Mutations in a minibinder against the Regulator of competence-specific protein

The target is the Regulator of competence-specific protein from Burkholderiales.

Target sequence: MSSDFVAYVHELLAPLGNVRSKRMFGGVGIYINDLFCALIADDYLYFKGDDENEAEFIAVDCPPFTYEKEGQLFSMRYYRAPDEALDNPHEMSRWARLGLAAALRKAANPKAKAKKAQPKVSKKLSPTQLS

Starting binder sequence: MSEEEREEARAAREFEELMARLRAIRRAFMRFVRRKGVEGSPEARNLAGGFIFAWVELSDSLPDGYDEVEAVIEDFRRDVERFIREVEAAQ

Predicted complex (target, then binder):
Amino acid sequence: MSSDFVAYVHELLAPLGNVRSKRMFGGVGIYINDLFCALIADDYLYFKGDDENEAEFIAVDCPPFTYEKEGQLFSMRYYRAPDEALDNPHEMSRWARLGLAAALRKAANPKAKAKKAQPKVSKKLSPTQLS
Amino acid sequence: MSEEEREEARAAREFEELMARLRAIRRAFMRFVRRKGVEGSPEARNLAGGFIFAWVELSDSLPDGYDEVEAVIEDFRRDVERFIREVEAAQ
């Protein structure tokens, strides 16, 4: 993961507020106005999703960050930023506001923490295991 | 100090405690994979995803989710230990 990419994302997000980044574990966490709302992993930028906004990302084929454990896929509710967001500061602001709004909704409703980031187990084969 | 300030201080301590535990797991993992030359293996890369998952849980759930986040980190610690044992058994 290039430090140039992180710096570029940081500059694109600056219009939304006070942006801080923290490097950890091969990824970068991104805070806007002290709210964790985005991350960079595996050379992709992801925005926080929730029930209100995830359809927007799915509609443009931007999948969630996933990780595999013991043959099961675990999806986090962080959705890949569309390529247009990386190419256009106006589009970046639009998509980033979706992530920031999800983070604000979570902060405003602490009881929503009962909705755990548990794996949503799918019985479908992984894309690489078709045969 | 106000009640809100005490609660914020507790949340900060809990965050740093769990983060320090996750960092310790990472240090042991990285030392091991470098020593064995398996940094690039599929199993090692998959565990890297687990570190990010645990980090996001820590960031999203505190201060109200300490027990849940602690359990995620402990489960991940066991995954790392299992990986180490399996690599050592295979030589």

Every structure here, and every gain, loss or tie in binding, is a computational estimate rather than a measurement.

Round 1. Briefly: what does W55F+E57Q do to predicted binding?

Prediction: Little or nothing. Binder W55, in helix 2, rests against target M24, V28 and G29. In a shifted pose, F55 meets target M24, F25, G29 and F36, so new nonpolar contacts may offset the smaller ring. E57Q removes only a faint contact with target A117. The starting design remains the current lead.

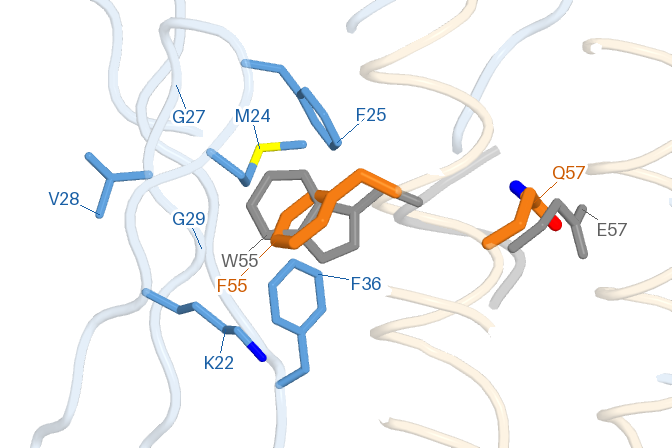
W55F+E57Q near target M24, F25, V28 and F36, with old side chains gray, new ones orange and target residues blue. Only one of the repeated predictions is pictured each time, with dashes for its possible hydrogen bonds; the text follows the consensus of the predictions, so the two can differ.

Round 2. Is the W55T variant expected to be a poorer binder than the current lead?

Prediction: Yes, far poorer, and it is dropped. The binder can no longer be placed reliably. Small, polar threonine probably cannot cover the surface around target M24, V28 and G29 as tryptophan does.

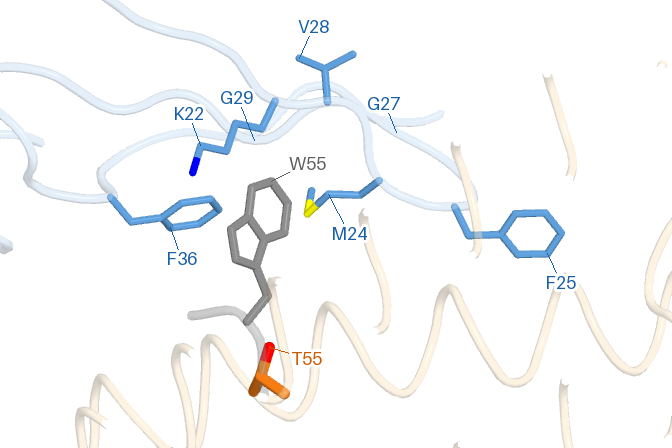
W55T beside target M24, V28 and G29.

Round 3. Does R26E+D64E+D75M+D79P give better computed affinity than the current lead has?

Prediction: No, poorer affinity, so the lead stands. In the lead, binder R26 lies against target F25, binder D64 against target K113, and binder D75 and D79 form salt bridges with target K69. The variant's pose is uncertain. Losing those bridges or putting proline into helix 3 could hurt, but no single mutation can be blamed.

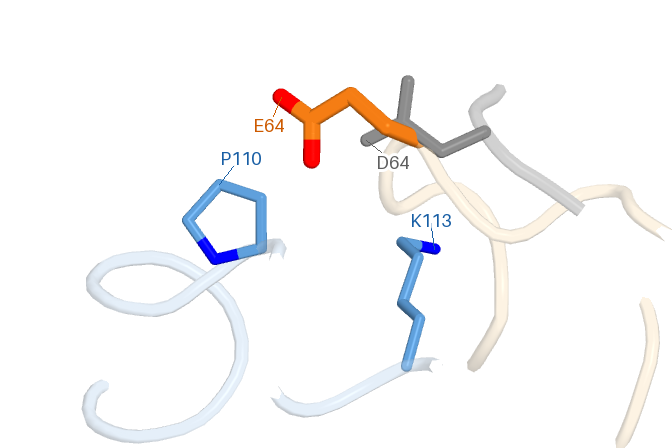
D64E near target P110 and K113, with the variant laid onto the earlier pose.

Round 4. Briefly: L22G and predicted binding?

Prediction: It impairs it, and L22 stays. This helix 1 leucine has no steady target contact, and the variant has no dependable pose, so contacts do not explain the loss. Glycine may destabilize the helix.

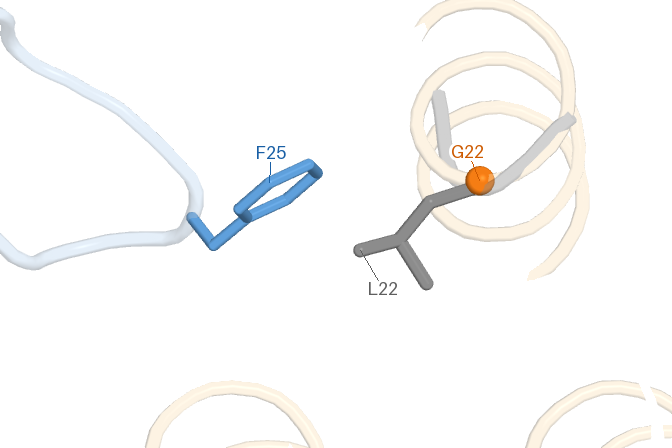
L22G near target F25, with the variant laid onto the earlier pose.

Round 5. Is S61N+D79N modelled as a poorer binder than the current lead?

Prediction: No, about equivalent, and the lead is unchanged. Binder loop position 61, previously without a steady partner, now grazes target K106. D79N gives up a salt bridge to target K69 but also removes a negative charge near target E70, effects that may cancel.

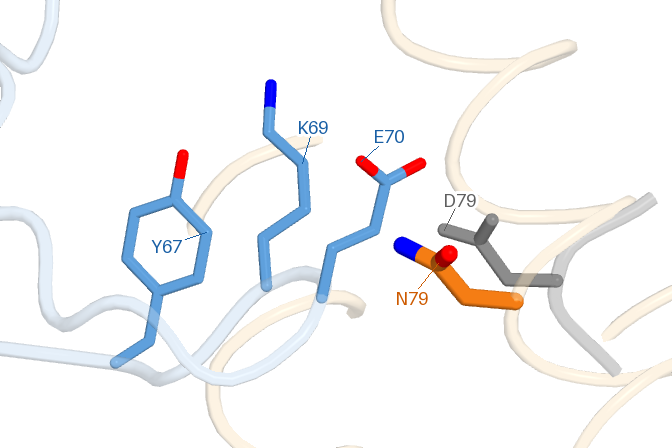
D79N beside target Y67, K69 and E70.

Round 6. Does I52W+W55M+S59M+D60W give better predicted affinity than the current lead has?

Prediction: No, far poorer affinity, and the set is discarded. In the lead's helix 2, I52 meets target F65, W55 covers the patch around target M24, and S59 touches target F36. Binder D60 forms a salt bridge with target K48 and a hydrogen bond with target Y78. The variant has no trustworthy pose, plausibly because both shape and charge pairing are disrupted.

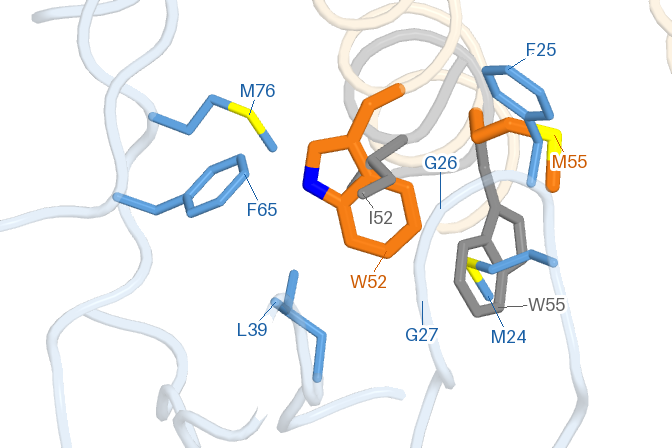
I52W+W55M among target M24, F25, L39 and F65.

Round 7. Briefly: G49R and computed binding?

Prediction: It improves it, and the variant becomes the current lead. Binder G49, in helix 2, only brushes target Y67. Arginine forms a salt bridge with target D42, lies against target F65 and hydrogen bonds to the backbone of target T66, so its long stem and charged tip appear to suit this mixed surface. As the pose shifts, binder I52 gains target F25 and L39, and binder F53 gains target F74.

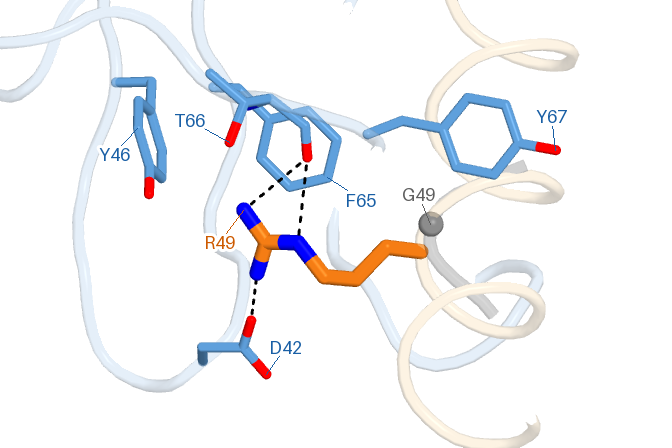
G49R beside target D42, F65 and T66.

Round 8. Is G40A+F53L expected to bind more poorly than the current lead?

Prediction: Yes, more poorly, and neither mutation is kept. Binder F53, in helix 2, contacts target Y67, F74, S75, M76 and P119, whereas leucine retains only Y67. The pose moves, and binder D60 loses its packing against target Y78. Binder loop position 40 makes no lasting contact either way, so the missing ring is the likelier cause, though it is not tested alone.

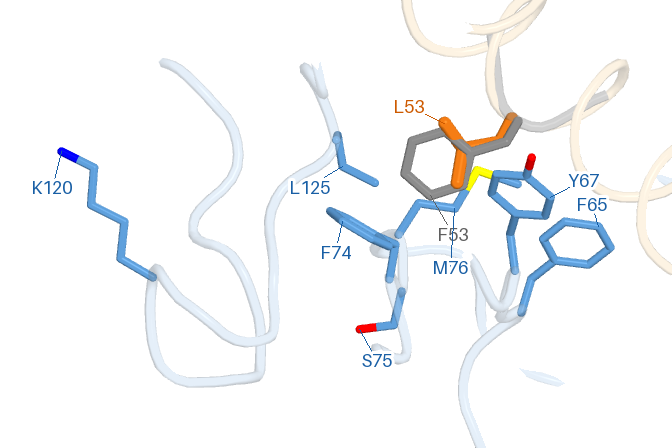
F53L among target Y67, F74 and M76.

Round 9. Does R23K+G65E give better modelled affinity than the current lead has?

Prediction: Yes, better affinity, and both carry forward. Binder R23, in helix 1, touches target F25 but sits near the like-charged target K22. Lysine contacts target M24 and F25 without that close approach. In helix 3, E65 adds a salt bridge to target K106 where glycine had no partner. The shifted pose brings binder W55 onto target G27 and binder L62 onto target K106, while binder I52 leaves target L39. Either mutation could supply the gain.

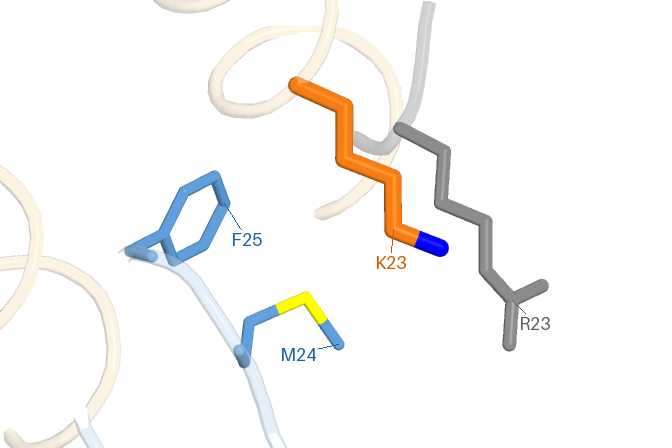
R23K beside target M24 and F25.

Round 10. Briefly: P63W and predicted binding?

Prediction: It greatly impairs it, and P63 stays. Neither residue holds a target contact at this helix 3 position, so the effect seems indirect, perhaps through proline's role in starting the helix. The pose changes: binder F29, M30 and A48 meet target F25 in place of binder L22 and K23, and K23 also leaves target M24.

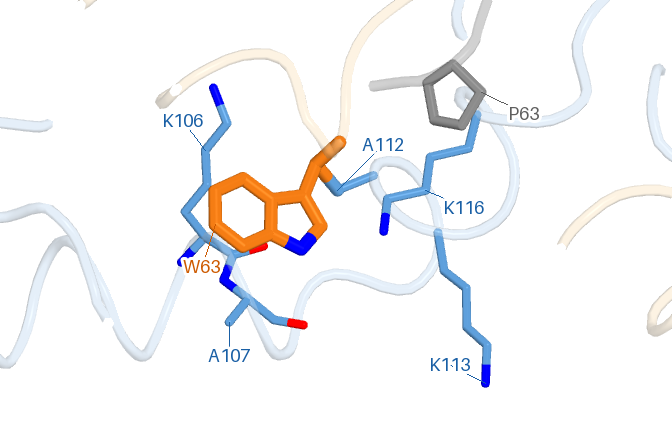
P63W near target K106, A112 and K113, with the old binder laid onto the new pose.

Round 11. Is the W55L variant computed to be a poorer binder than the current lead?

Prediction: Yes, far poorer, and it is set aside. Binder W55 spans target M24, F25, G27, V28 and G29, while the leucine variant finds no convincing pose. Hydrophobicity alone seems insufficient, and a broad, flat ring may better fit this glycine-rich stretch.

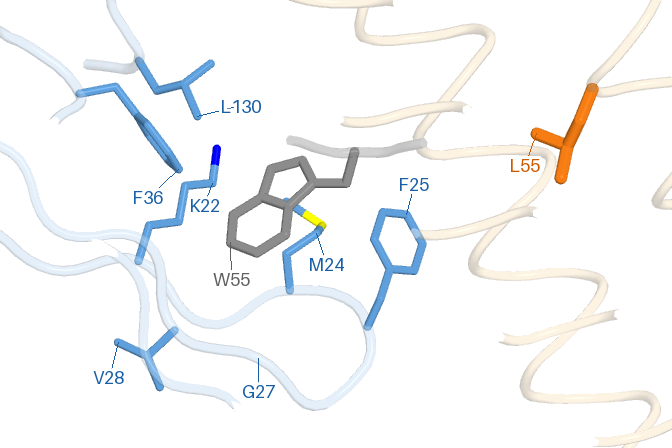
W55L near target M24, F25 and V28, with the variant laid onto the earlier pose.

Round 12. Does G50W give better predicted affinity than the current lead has?

Prediction: No, poorer affinity, so G50 stays. This helix 2 glycine skims target Y67, whereas tryptophan presses against target Y67 and K69. However, the pose shifts, with the same exchange of contacts around target M24 and F25 as in round 10. The added bulk may cost more elsewhere than it gains locally.

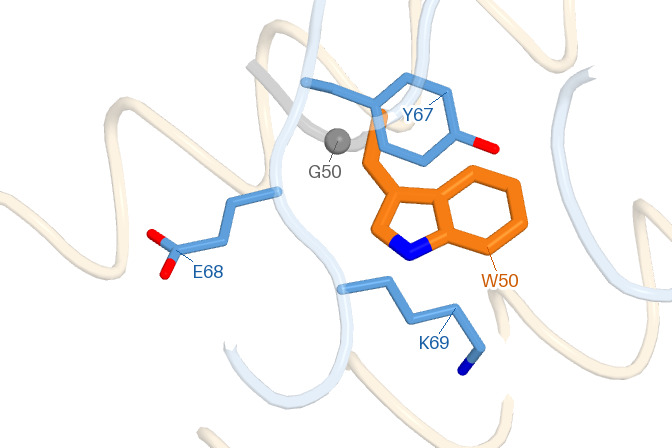
G50W beside target Y67, E68 and K69.

Round 13. Briefly: F15Y+R26W+S59V+D64E and modelled binding?

Prediction: The set improves it and gives the new lead, with a shifted pose. Binder W26 keeps arginine's contact with target F25, and binder V59 keeps serine's with target F36. Both offer a more hydrophobic partner to an aromatic ring, which may explain the gain, although neither is isolated. Binder position 15 still has no steady contact, and D64E loses a slight one with target A112.

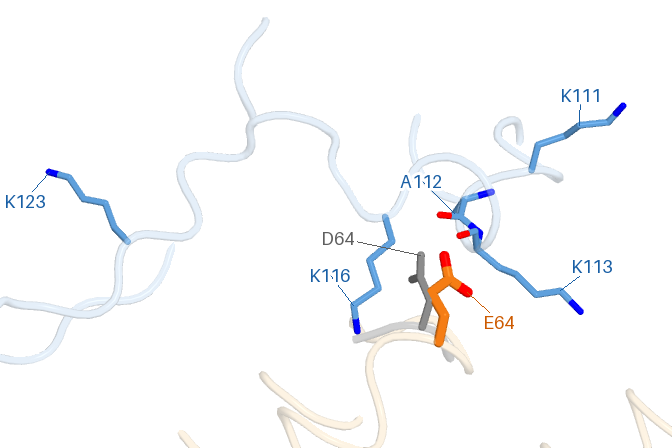
D64E near target A112, K113 and K116.

Round 14. Is K23I+D60N+E64K+R82S expected to be a poorer binder than the current lead?

Prediction: Yes, far poorer, and the lead holds. No reliable pose emerges. In the lead, binder K23 contacts target M24 and F25, and binder D60 pairs with target K48 and hydrogen bonds to target Y78, while binder E64 and R82 make little or no contact. Neutralizing D60 is a plausible cause, but the other mutations may share the blame.

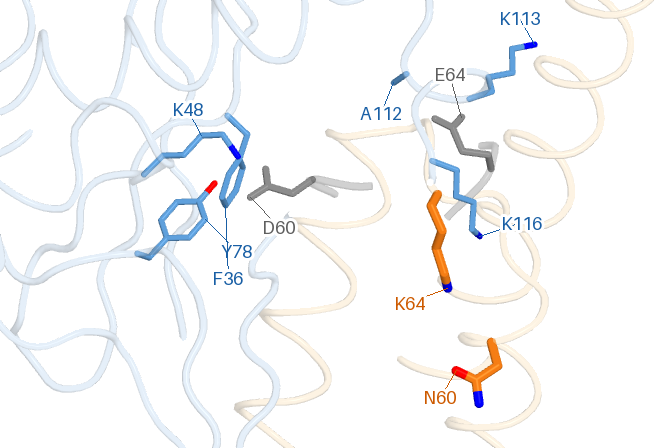
D60N+E64K near target K48, Y78 and K113, with the variant laid onto the earlier pose.

Round 15. Does K23S+A48L+I52S+D75V give better computed affinity than the current lead has?

Prediction: No, poorer affinity, and the set is dropped. K23S loses target M24, I52S loses target F25 and L39 while keeping F65, and D75V breaks the salt bridge to target K69. Binder position 48 only grazes target F25 either way. New contacts from binder N46 to target Y67 and binder W55 to target L39 apparently do not compensate.

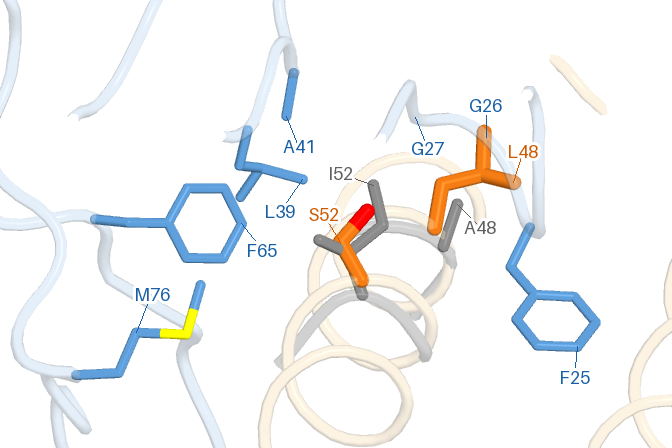
A48L+I52S near target F25, L39 and F65.

Round 16. Briefly: W55F alone and predicted binding?

Prediction: It greatly impairs it, and W55 stays. Tryptophan covers target M24, F25, V28 and G29, while the variant cannot be placed with confidence. Phenylalanine is tolerated in round 1, alongside E57Q in the starting design, so its effect seems to depend on the surrounding sequence and pose.

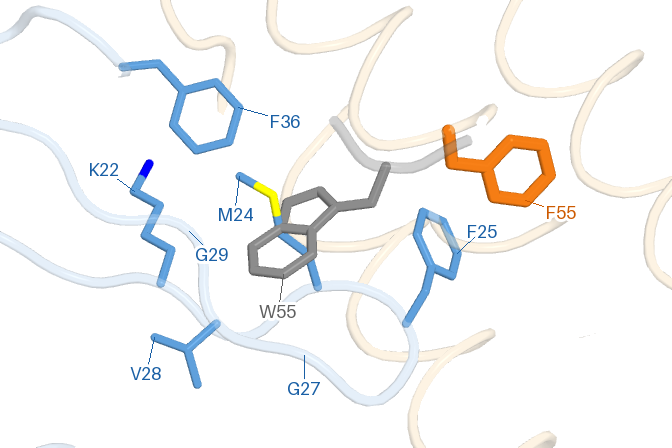
W55F beside target M24, F25, V28 and G29.

Round 17. Is W26F+I52E modelled as a poorer binder than the current lead?

Prediction: Yes, a poorer binder, and it is not kept. Binder F26 still meets target F25. I52E retains target F65 but loses target F25 and L39, and puts a negative charge near target D42. Lost packing and repulsion are likely causes, though W26F may contribute.

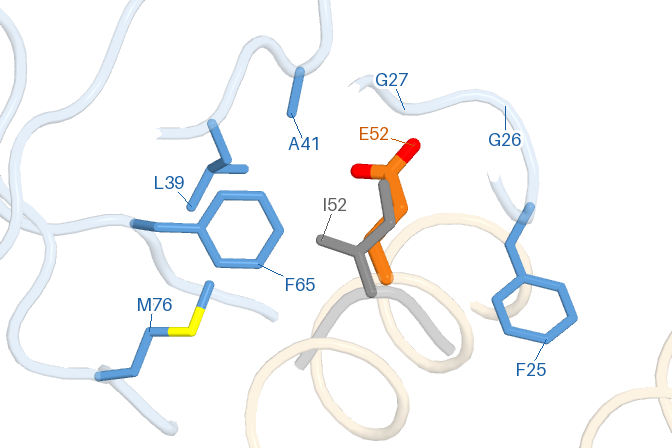
I52E among target F25, L39 and F65.

The best design overall is the lead from round 13, predicted to bind far better than the start and with a confidently modelled interface. It carries F15Y+R23K+R26W+G49R+S59V+D64E+G65E.

Final binder sequence: MSEEEREEARAAREYEELMARLKAIWRAFMRFVRRKGVEGSPEARNLARGFIFAWVELVDSLPEEYDEVEAVIEDFRRDVERFIREVEAAQ

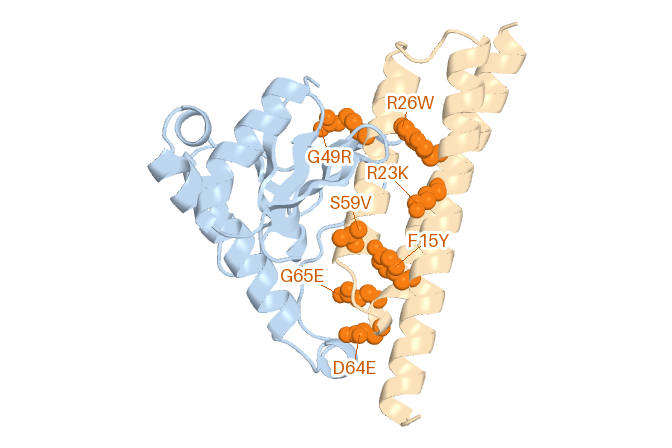
The whole final complex, with the target pale blue, the binder pale orange and side chains that differ from the start as orange spheres.

The predictions favor a largely hydrophobic face on binder helix 2: isoleucine at 52 for target F25, L39 and F65, an aromatic ring at 53 for target Y67, F74 and M76, tryptophan at 55 for target M24, F25, V28 and G29, and valines at 56 and 59 for target F36. From helix 1, binder M19, L22, K23 and W26 add further packing around target F25.

Around this core they favor complementary charges: binder R49 for target D42, binder D60 for target K48, binder E65 for target K106, and binder D75 for target K69, while the charge on binder D79 appears dispensable. They argue against shrinking binder residues 53 or 55, making 52 polar, or adding bulk at 50, and probably against removing the acid at 60. They also favor keeping binder L22 and P63, which can matter even when they make no steady contact with the target.